A glutamate at the end of a helix, met by arginines and an isoleucine from the binder, was the landmark of this site. It belonged to a MarR family transcriptional regulator from Stappia, the target of a 73-residue minibinder. All structures and outcomes here were computed, so statements about binding reflect the predicted quality of the interface and were never tested by experiment.

Target sequence: MASNLLCSCHRIHRAGRLVTRLYERAIADSGSSLTPQQFAVLAALAEVEAMTASELTEVVGADRSTLTRALERLDASGLVAGVPGSDRRERRFSVTAAGRSEFEVAVAGWRRAEGAMRRAMGPEKVAQLWDLLEEAEVATTTYMQKKTR

Starting binder sequence: NKDEEEIERYFNTIRELYKRLKKSKDKEERKKILKEMRKIFKEVSKKFPDNPEVRMRKFISKVLVALVERRNQ

Backbone model:
Amino acid sequence: MASNLLCSCHRIHRAGRLVTRLYERAIADSGSSLTPQQFAVLAALAEVEAMTASELTEVVGADRSTLTRALERLDASGLVAGVPGSDRRERRFSVTAAGRSEFEVAVAGWRRAEGAMRRAMGPEKVAQLWDLLEEAEVATTTYMQKKTR
Amino acid sequence: NKDEEEIERYFNTIRELYKRLKKSKDKEERKKILKEMRKIFKEVSKKFPDNPEVRMRKFISKVLVALVERRNQ
């Protein structure tokens, strides 16, 4: 049954789901089994030595339970590991050598998906899309901060 | 390749500044580190304006910086 409610939230979600499917296919075609959320987790961990699940939810934009499941699967696959001596309240994770290797394979697929977006929309519209998404994030964060003060 | 090596050098510098930012308790030192990070982000974006890896890594780095600054309030 088609939705009768159309708003900014719905439009962003629809576009996001369609774009996610493109990236899922491209990553799978590169030979990686990473889901888009697992890819995002590894991308964040590639930038710094270790992160907590809380920090990762902010980068990935996923809820805590979804992120926790992604981390558990990555841990079970040997792609991430808990950092020894981590605070008992907030376990920290780092990427393993195997995780870096898997991420490198997935990046090739991700790069092809980015290329497809750029060819379809053109580099100027891709840049505009990033700018508009950032503006939406800032406006939302500002509004939510005023509501919590 | 050469672009990849140059991009990695930019983000190595960002990582070192991020480590210093996380450890710093001095508000004026943090302001100076943040200013330098913004300069580097601008430089790498200008040199590689249509590079998706730069775009992705910059986004991640900015979110991490925002998390550190939020915790220091």

In the starting model, binder helix 3 laid Met56, Phe59, Ile60, Val63 and Leu64 along a largely nonpolar strip of the target, bordered by acidic residues. Binder helix 1 contributed Arg15, which joined Arg57 of helix 3 at the landmark glutamate, target Glu47. Each trial made substitutions in the baseline, meaning the best binder so far, and was judged against it.

In trial 1, predicted binding with p.Glu53Met improved. Glu53, early in binder helix 3, had formed a salt bridge with target Arg111, whereas methionine lay against target Val107. Exposed salt bridges compete with water, so covering a nonpolar patch was plausibly worth more than the charge pair. Met53 entered the baseline.

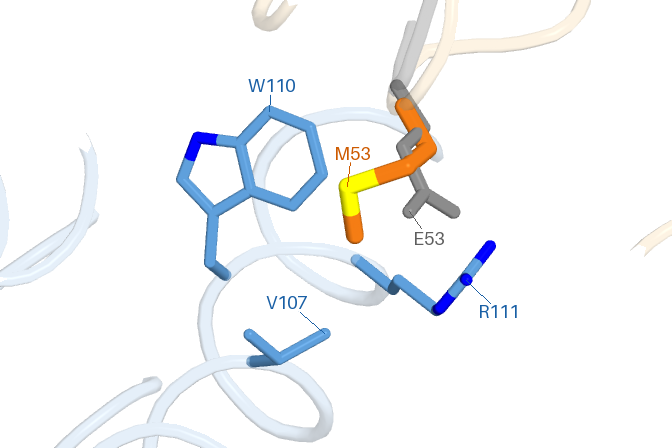
The p.Glu53Met substitution, with the old side chain in gray, the new one in orange, and target Val107, Trp110 and Arg111 in blue. Here and below, any dashes link polar atoms that lie close in one sampled model; the text goes by what most predictions agree on, which may be fewer bonds.

Introduced into the baseline in trial 2, p.Phe11Ile produced a loss in modelled binding. Either side chain, on binder helix 1, only grazed target Glu47. Elsewhere, binder Arg15 gained a hydrogen bond to the backbone of target Ala46, and binder Lys62 a salt bridge with target Glu134. These contacts did not explain the loss, and Phe11 stayed.

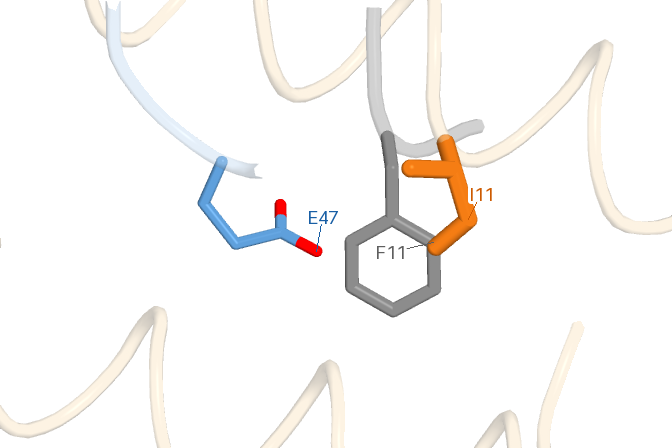
The p.Phe11Ile substitution beside target Glu47.

When p.Lys22Arg and p.Phe59His were made in trial 3, predicted recognition of the target continued essentially unaltered. Position 22, on binder helix 1, still held a positive charge near target Arg92. Histidine gave up the packing of Phe59 against target Trp130 and only brushed target Val59. Binder Met56 also left target Phe39, while binder Arg15 gained a hydrogen bond to the backbone of target Ala46. The phenyl ring appeared dispensable, but neither substitution was kept.

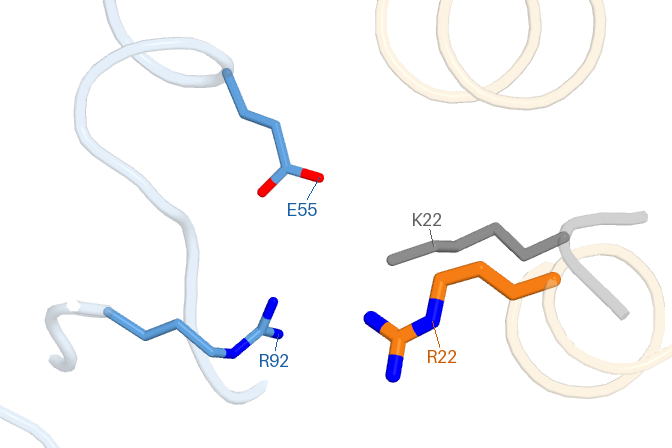
The p.Lys22Arg substitution with target Glu55 and Arg92.

The trial 4 variant, p.Arg57Met with p.Leu64Phe, showed a large loss in computed affinity. On binder helix 3, Arg57 had packed and formed a salt bridge with target Glu47, and Leu64 had rested on target Met51. The variant could not be placed reliably on the target, leaving no new contacts to interpret. A lost charge pair, crowding by the larger ring, or both could have been responsible. The baseline stood.

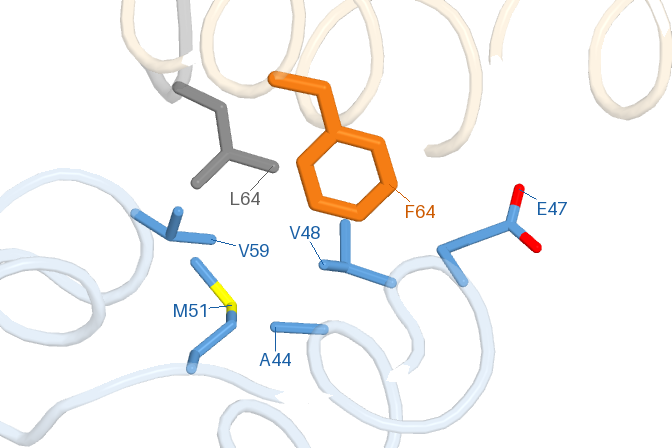
The p.Leu64Phe substitution among target Ala44, Glu47, Val48, Met51 and Val59.

In trial 5, the p.Arg15Ala variant was predicted to bind about as tightly as the baseline. Arginine had donated a hydrogen bond to the backbone of target Glu47, a residue that alanine scarcely reached, and binder Leu64 picked up contact with target Val48. The hydrogen bond was apparently either cheap to lose or offset by that packing. Arg15 was retained.

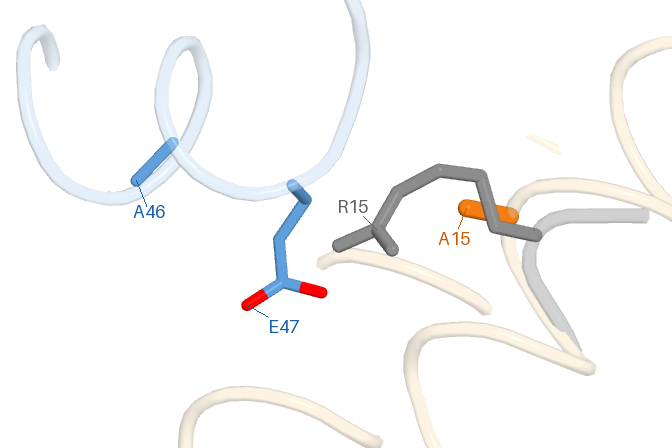
The p.Arg15Ala substitution near target Ala46 and Glu47.

Modelled binding with p.Lys23Glu held in trial 6. Neither residue at this position on binder helix 1 made a lasting contact with the target, which probably explained why even a charge reversal was tolerated. It was not carried forward.

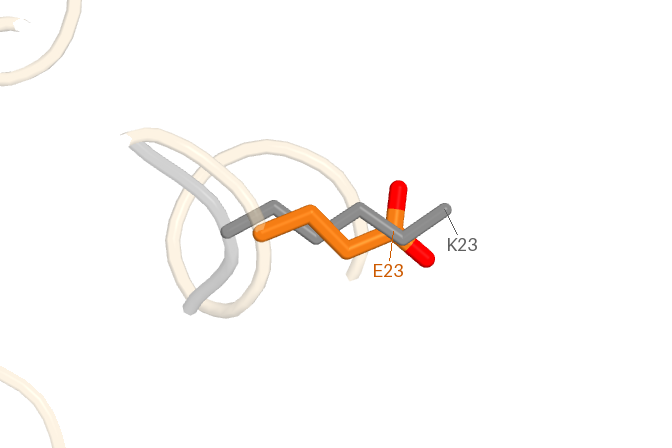
The p.Lys23Glu substitution, with no target residue near enough to draw.

Introduced together in trial 7, p.Asp50Asn and p.Arg55Thr produced no net change in predicted binding. Binder loop residue 50 lost a backbone hydrogen bond to target Arg118. Threonine at binder position 55 kept contact with target Trp130, but shed both the salt bridge to target Glu114 and the like-charge approach to target Arg118. Lost attraction and relieved repulsion may have cancelled. The baseline was unchanged.

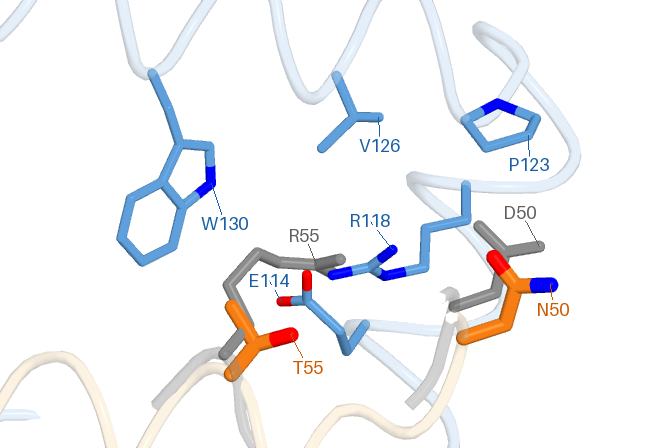
The p.Arg55Thr and p.Asp50Asn substitutions with target Glu114, Arg118, Pro123, Val126 and Trp130.

With p.Ile14Val and p.Pro52Ala made in trial 8, computed recognition stayed much the same. Binder position 14 had no stable target contact in either form. Alanine, at the start of binder helix 3, sat against target Trp110 and Glu114 as proline had, suggesting that this spot did not need the ring. Neither substitution was adopted.

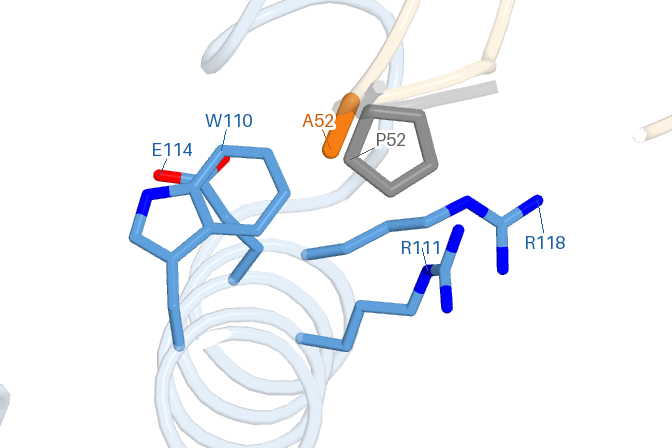
The p.Pro52Ala substitution with target Trp110, Arg111, Glu114 and Arg118.

The trial 9 variant, p.Pro52Ser with p.Ser61Phe, showed a gain in predicted affinity. Ser52 preserved the packing against target Trp110 and Glu114 and added a hydrogen bond to the latter. Farther along binder helix 3, Phe61 lay against target Glu47, which the small serine had hardly reached, and binder Lys62 gained a salt bridge with target Glu134. The hydroxyl or the broader packing surface could each have helped, and this trial could not separate them. Both joined the baseline.

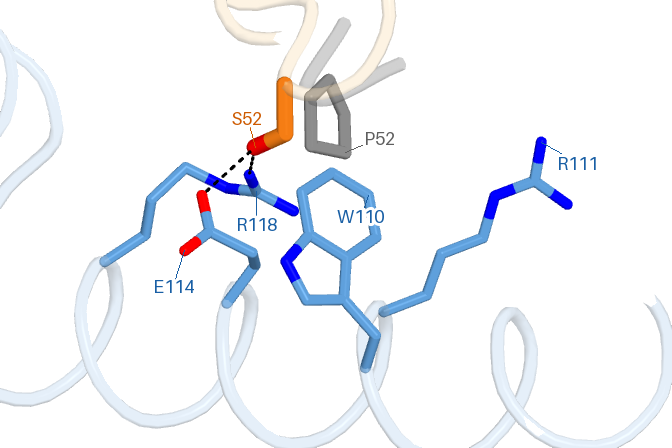
The p.Pro52Ser substitution with target Trp110, Arg111, Glu114 and Arg118.

In trial 10, the variant carrying p.Lys32Glu and p.Ser52Ala was expected to bind about as tightly as the baseline. Position 32, on binder helix 2, did not engage the target before or after. Ala52 still met target Trp110 and Glu114 but lacked the hydrogen bond, hinting that Phe61 had mattered more in the previous trial. The baseline kept Lys32 and Ser52.

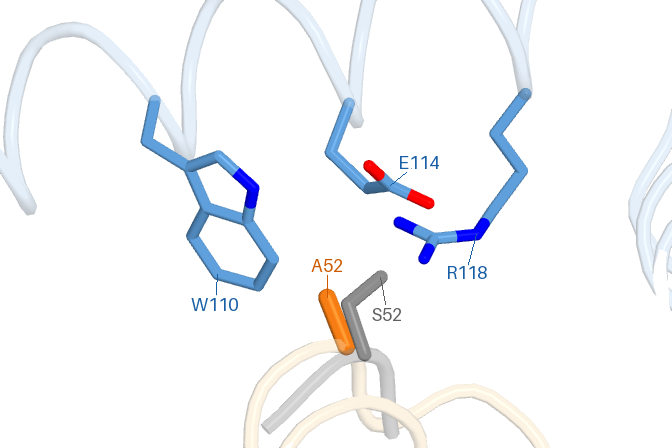
The p.Ser52Ala substitution beside target Trp110, Glu114 and Arg118.

Predicted binding with p.Tyr18Met and p.Met56Lys worsened sharply in trial 11. Tyr18, on binder helix 1, had covered target Val48, and methionine found no steady partner. Binder Met56 had nestled among target Phe39, Ala43 and Trp110, of which lysine retained only Trp110. Among other shifts, binder Glu4 lost its salt bridge with target Arg111. Putting a charge in a nonpolar pocket is usually costly, although losing the tyrosine may also have contributed. Both were discarded.

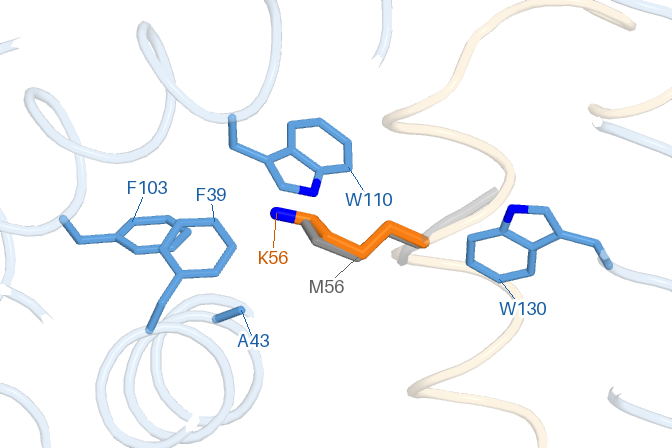
The p.Met56Lys substitution among target Phe39, Ala43, Phe103, Trp110 and Trp130.

Introduced into the baseline in trial 12, p.Phe59His and p.Leu67Ile produced a gain in modelled binding. His59 only skimmed target Val59 and Trp130, while Ile67 rested on target Glu55 and Glu58 as leucine had. Binder Arg55 gained packing against target Ala127, and binder Met56 lost target Phe39. Since His59 had brought no gain in trial 3, a better fit of isoleucine was possible, but the backgrounds differed and the contacts gave no clear explanation. Both were carried forward.

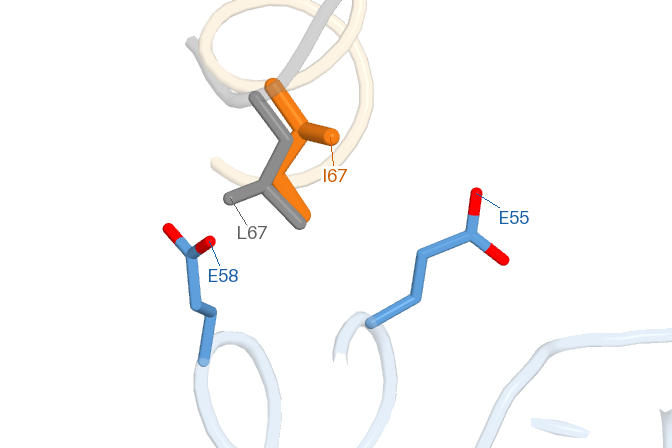
The p.Leu67Ile substitution beside target Glu55 and Glu58.

When p.Arg57Tyr and p.Arg70Lys were made in trial 13, predicted recognition deteriorated greatly. Tyrosine still lay against target Glu47 but could not form the salt bridge, and binder Arg15 lost its hydrogen bond to that residue's backbone. Lys70, though positive, did not maintain the arginine's bridge to target Glu58. Renewed contact between binder Met56 and target Phe39 did not compensate. These glutamates seemed to need charged partners with suitable reach, and both arginines stayed.

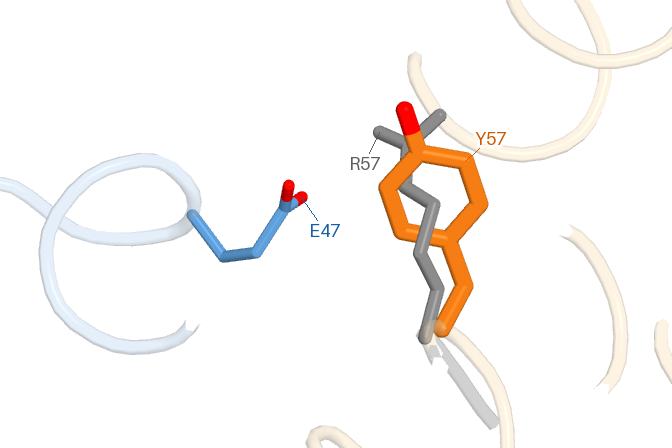
The p.Arg57Tyr substitution beside target Glu47.

The trial 14 variant, p.Lys62Asp with p.Arg70Met, showed a loss in computed affinity. The salt bridges from binder Lys62 to target Glu134 and from binder Arg70 to target Glu58 disappeared, and neither replacement found a stable contact. Binder Arg15 again lost its hydrogen bond to the target backbone. Making helix 3 less positive probably suited this acidic surface poorly. The pair was dropped.

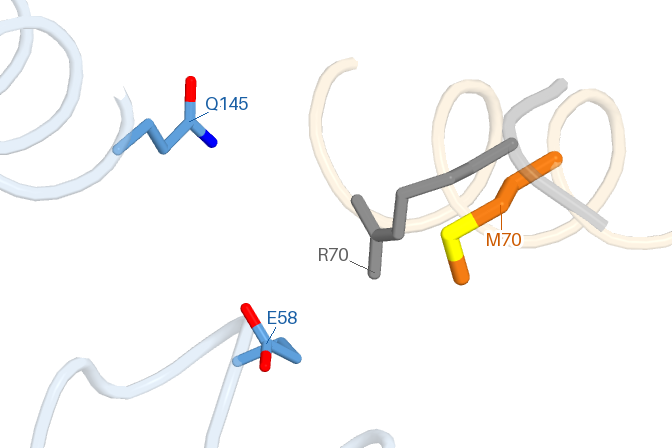
The p.Arg70Met substitution with target Glu58 and Gln145.

In trial 15, the variant carrying p.Arg55Gln and p.Phe61Ser was predicted to bind far less tightly than the baseline. By then, binder Arg55 packed against target Ala127 and Trp130, hydrogen-bonded to the Ala127 backbone and paired with target Asp131. Glutamine kept only the Trp130 contact. Ser61 gave up the ring's packing against target Glu47 and Val48. The tolerance of Thr55 in trial 7 pointed toward the missing phenylalanine, but Arg55 had since changed partners, so either loss could have mattered. The baseline stood.

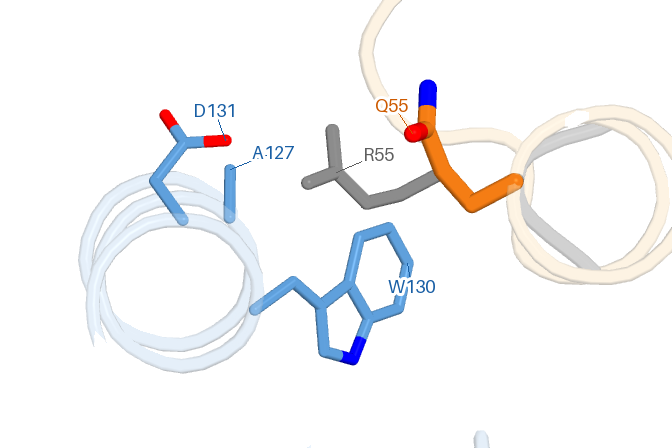
The p.Arg55Gln substitution with target Ala127, Trp130 and Asp131.

Modelled binding with p.Lys22Arg alone held in trial 16. Arginine reached target Glu55 to form a salt bridge but, like lysine, remained close to target Arg92. An extra charge pair beside a like charge apparently offered little, and Lys22 stayed.

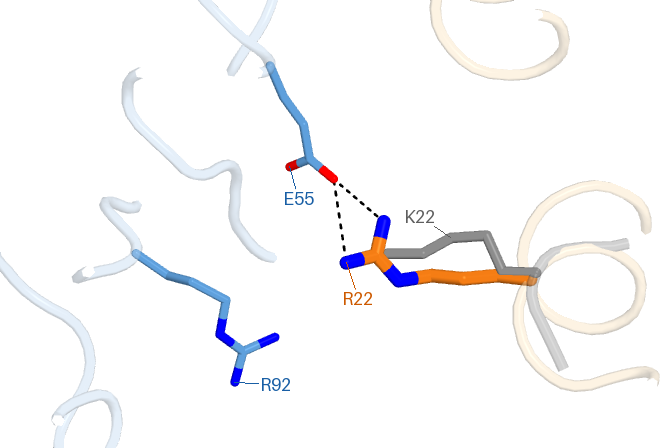
The p.Lys22Arg substitution near target Glu55 and Arg92.

Introduced in trial 17, p.Ile60Val and p.Arg70Asn produced a loss in predicted binding. Valine, one carbon smaller, kept target Ala44, Glu47 and Val59 but no longer reached target Ala43. Asn70 lost the bridge to target Glu58, and binder Arg55 lost its packing against target Ala127. Looser central packing and the missing charge pair were both plausible causes. Neither substitution was kept.

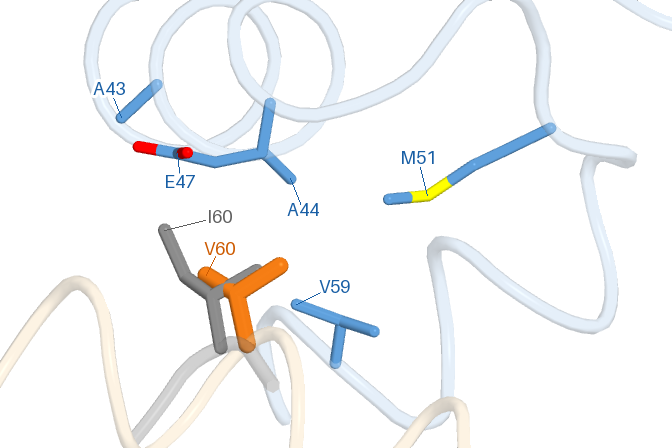
The p.Ile60Val substitution among target Ala43, Ala44, Glu47, Met51 and Val59.

With p.Ser52Pro and p.Arg71Lys made in trial 18, computed recognition continued about as before. Proline retained packing against target Trp110 and Glu114 without the serine's hydrogen bonds to target Glu114 and Arg118. Binder Asp50 left target Pro123 and paired with Arg118, perhaps compensating, while binder Arg55 lost its packing against target Ala127. Lys71 only grazed target Glu55, where arginine had formed a salt bridge. These polar contacts appeared expendable, and the baseline was retained.

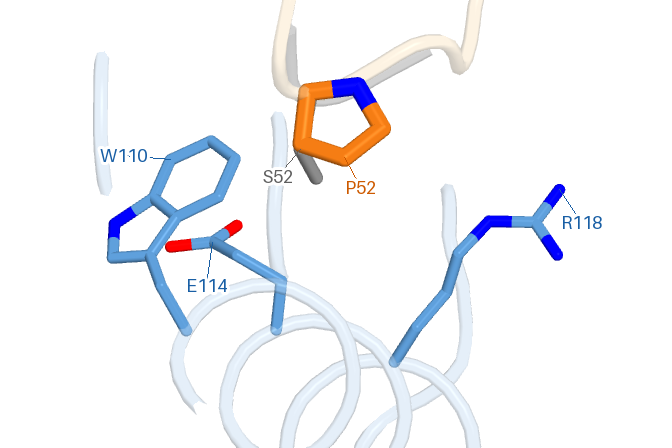
The p.Ser52Pro substitution with target Trp110, Glu114 and Arg118.

The best design overall came from trial 12 and carried p.Pro52Ser, p.Glu53Met, p.Phe59His, p.Ser61Phe and p.Leu67Ile. Its interface was modelled with confidence, and its predicted binding was far better than that of the starting binder.

Final binder sequence: NKDEEEIERYFNTIRELYKRLKKSKDKEERKKILKEMRKIFKEVSKKFPDNSMVRMRKHIFKVLVAIVERRNQ

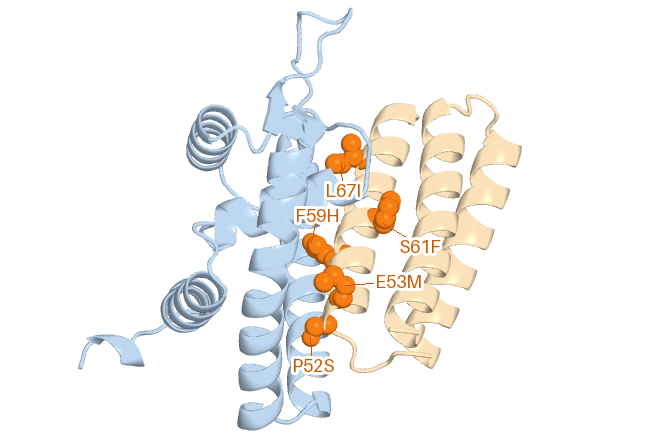
The whole final complex, with the target in pale blue, the binder in pale orange, and side chains that differ from the start as orange spheres.

The predictions favored a binder whose helix 3 presented a well-filled nonpolar face: Met53 against target Val107 and Trp110, Met56 against target Ala43 and Trp110, Ile60 over target Ala43, Ala44 and Val59, and Phe61 against target Glu47 and Val48. Binder Val63, Leu64 and Ile67 continued that face, with Tyr18 alongside. Of the gains, only that from Met53 was isolated by a single substitution. Around this core, the models favored positive side chains facing target carboxylates, especially binder Arg57 at target Glu47 and binder Arg70 at target Glu58, and possibly binder Arg55 and Lys62 at target Asp131 and Glu134, although all of that evidence came from paired substitutions.

Binder position 52 accepted proline, alanine or serine, position 59 did not need phenylalanine, and positions 15, 22 and 71 tolerated the replacements tried. The predictions argued against replacing binder Phe11 with isoleucine, and against variants that put a charge at position 56, shrank the packing residues at 60 or 61, or removed the arginines at 57 or 70.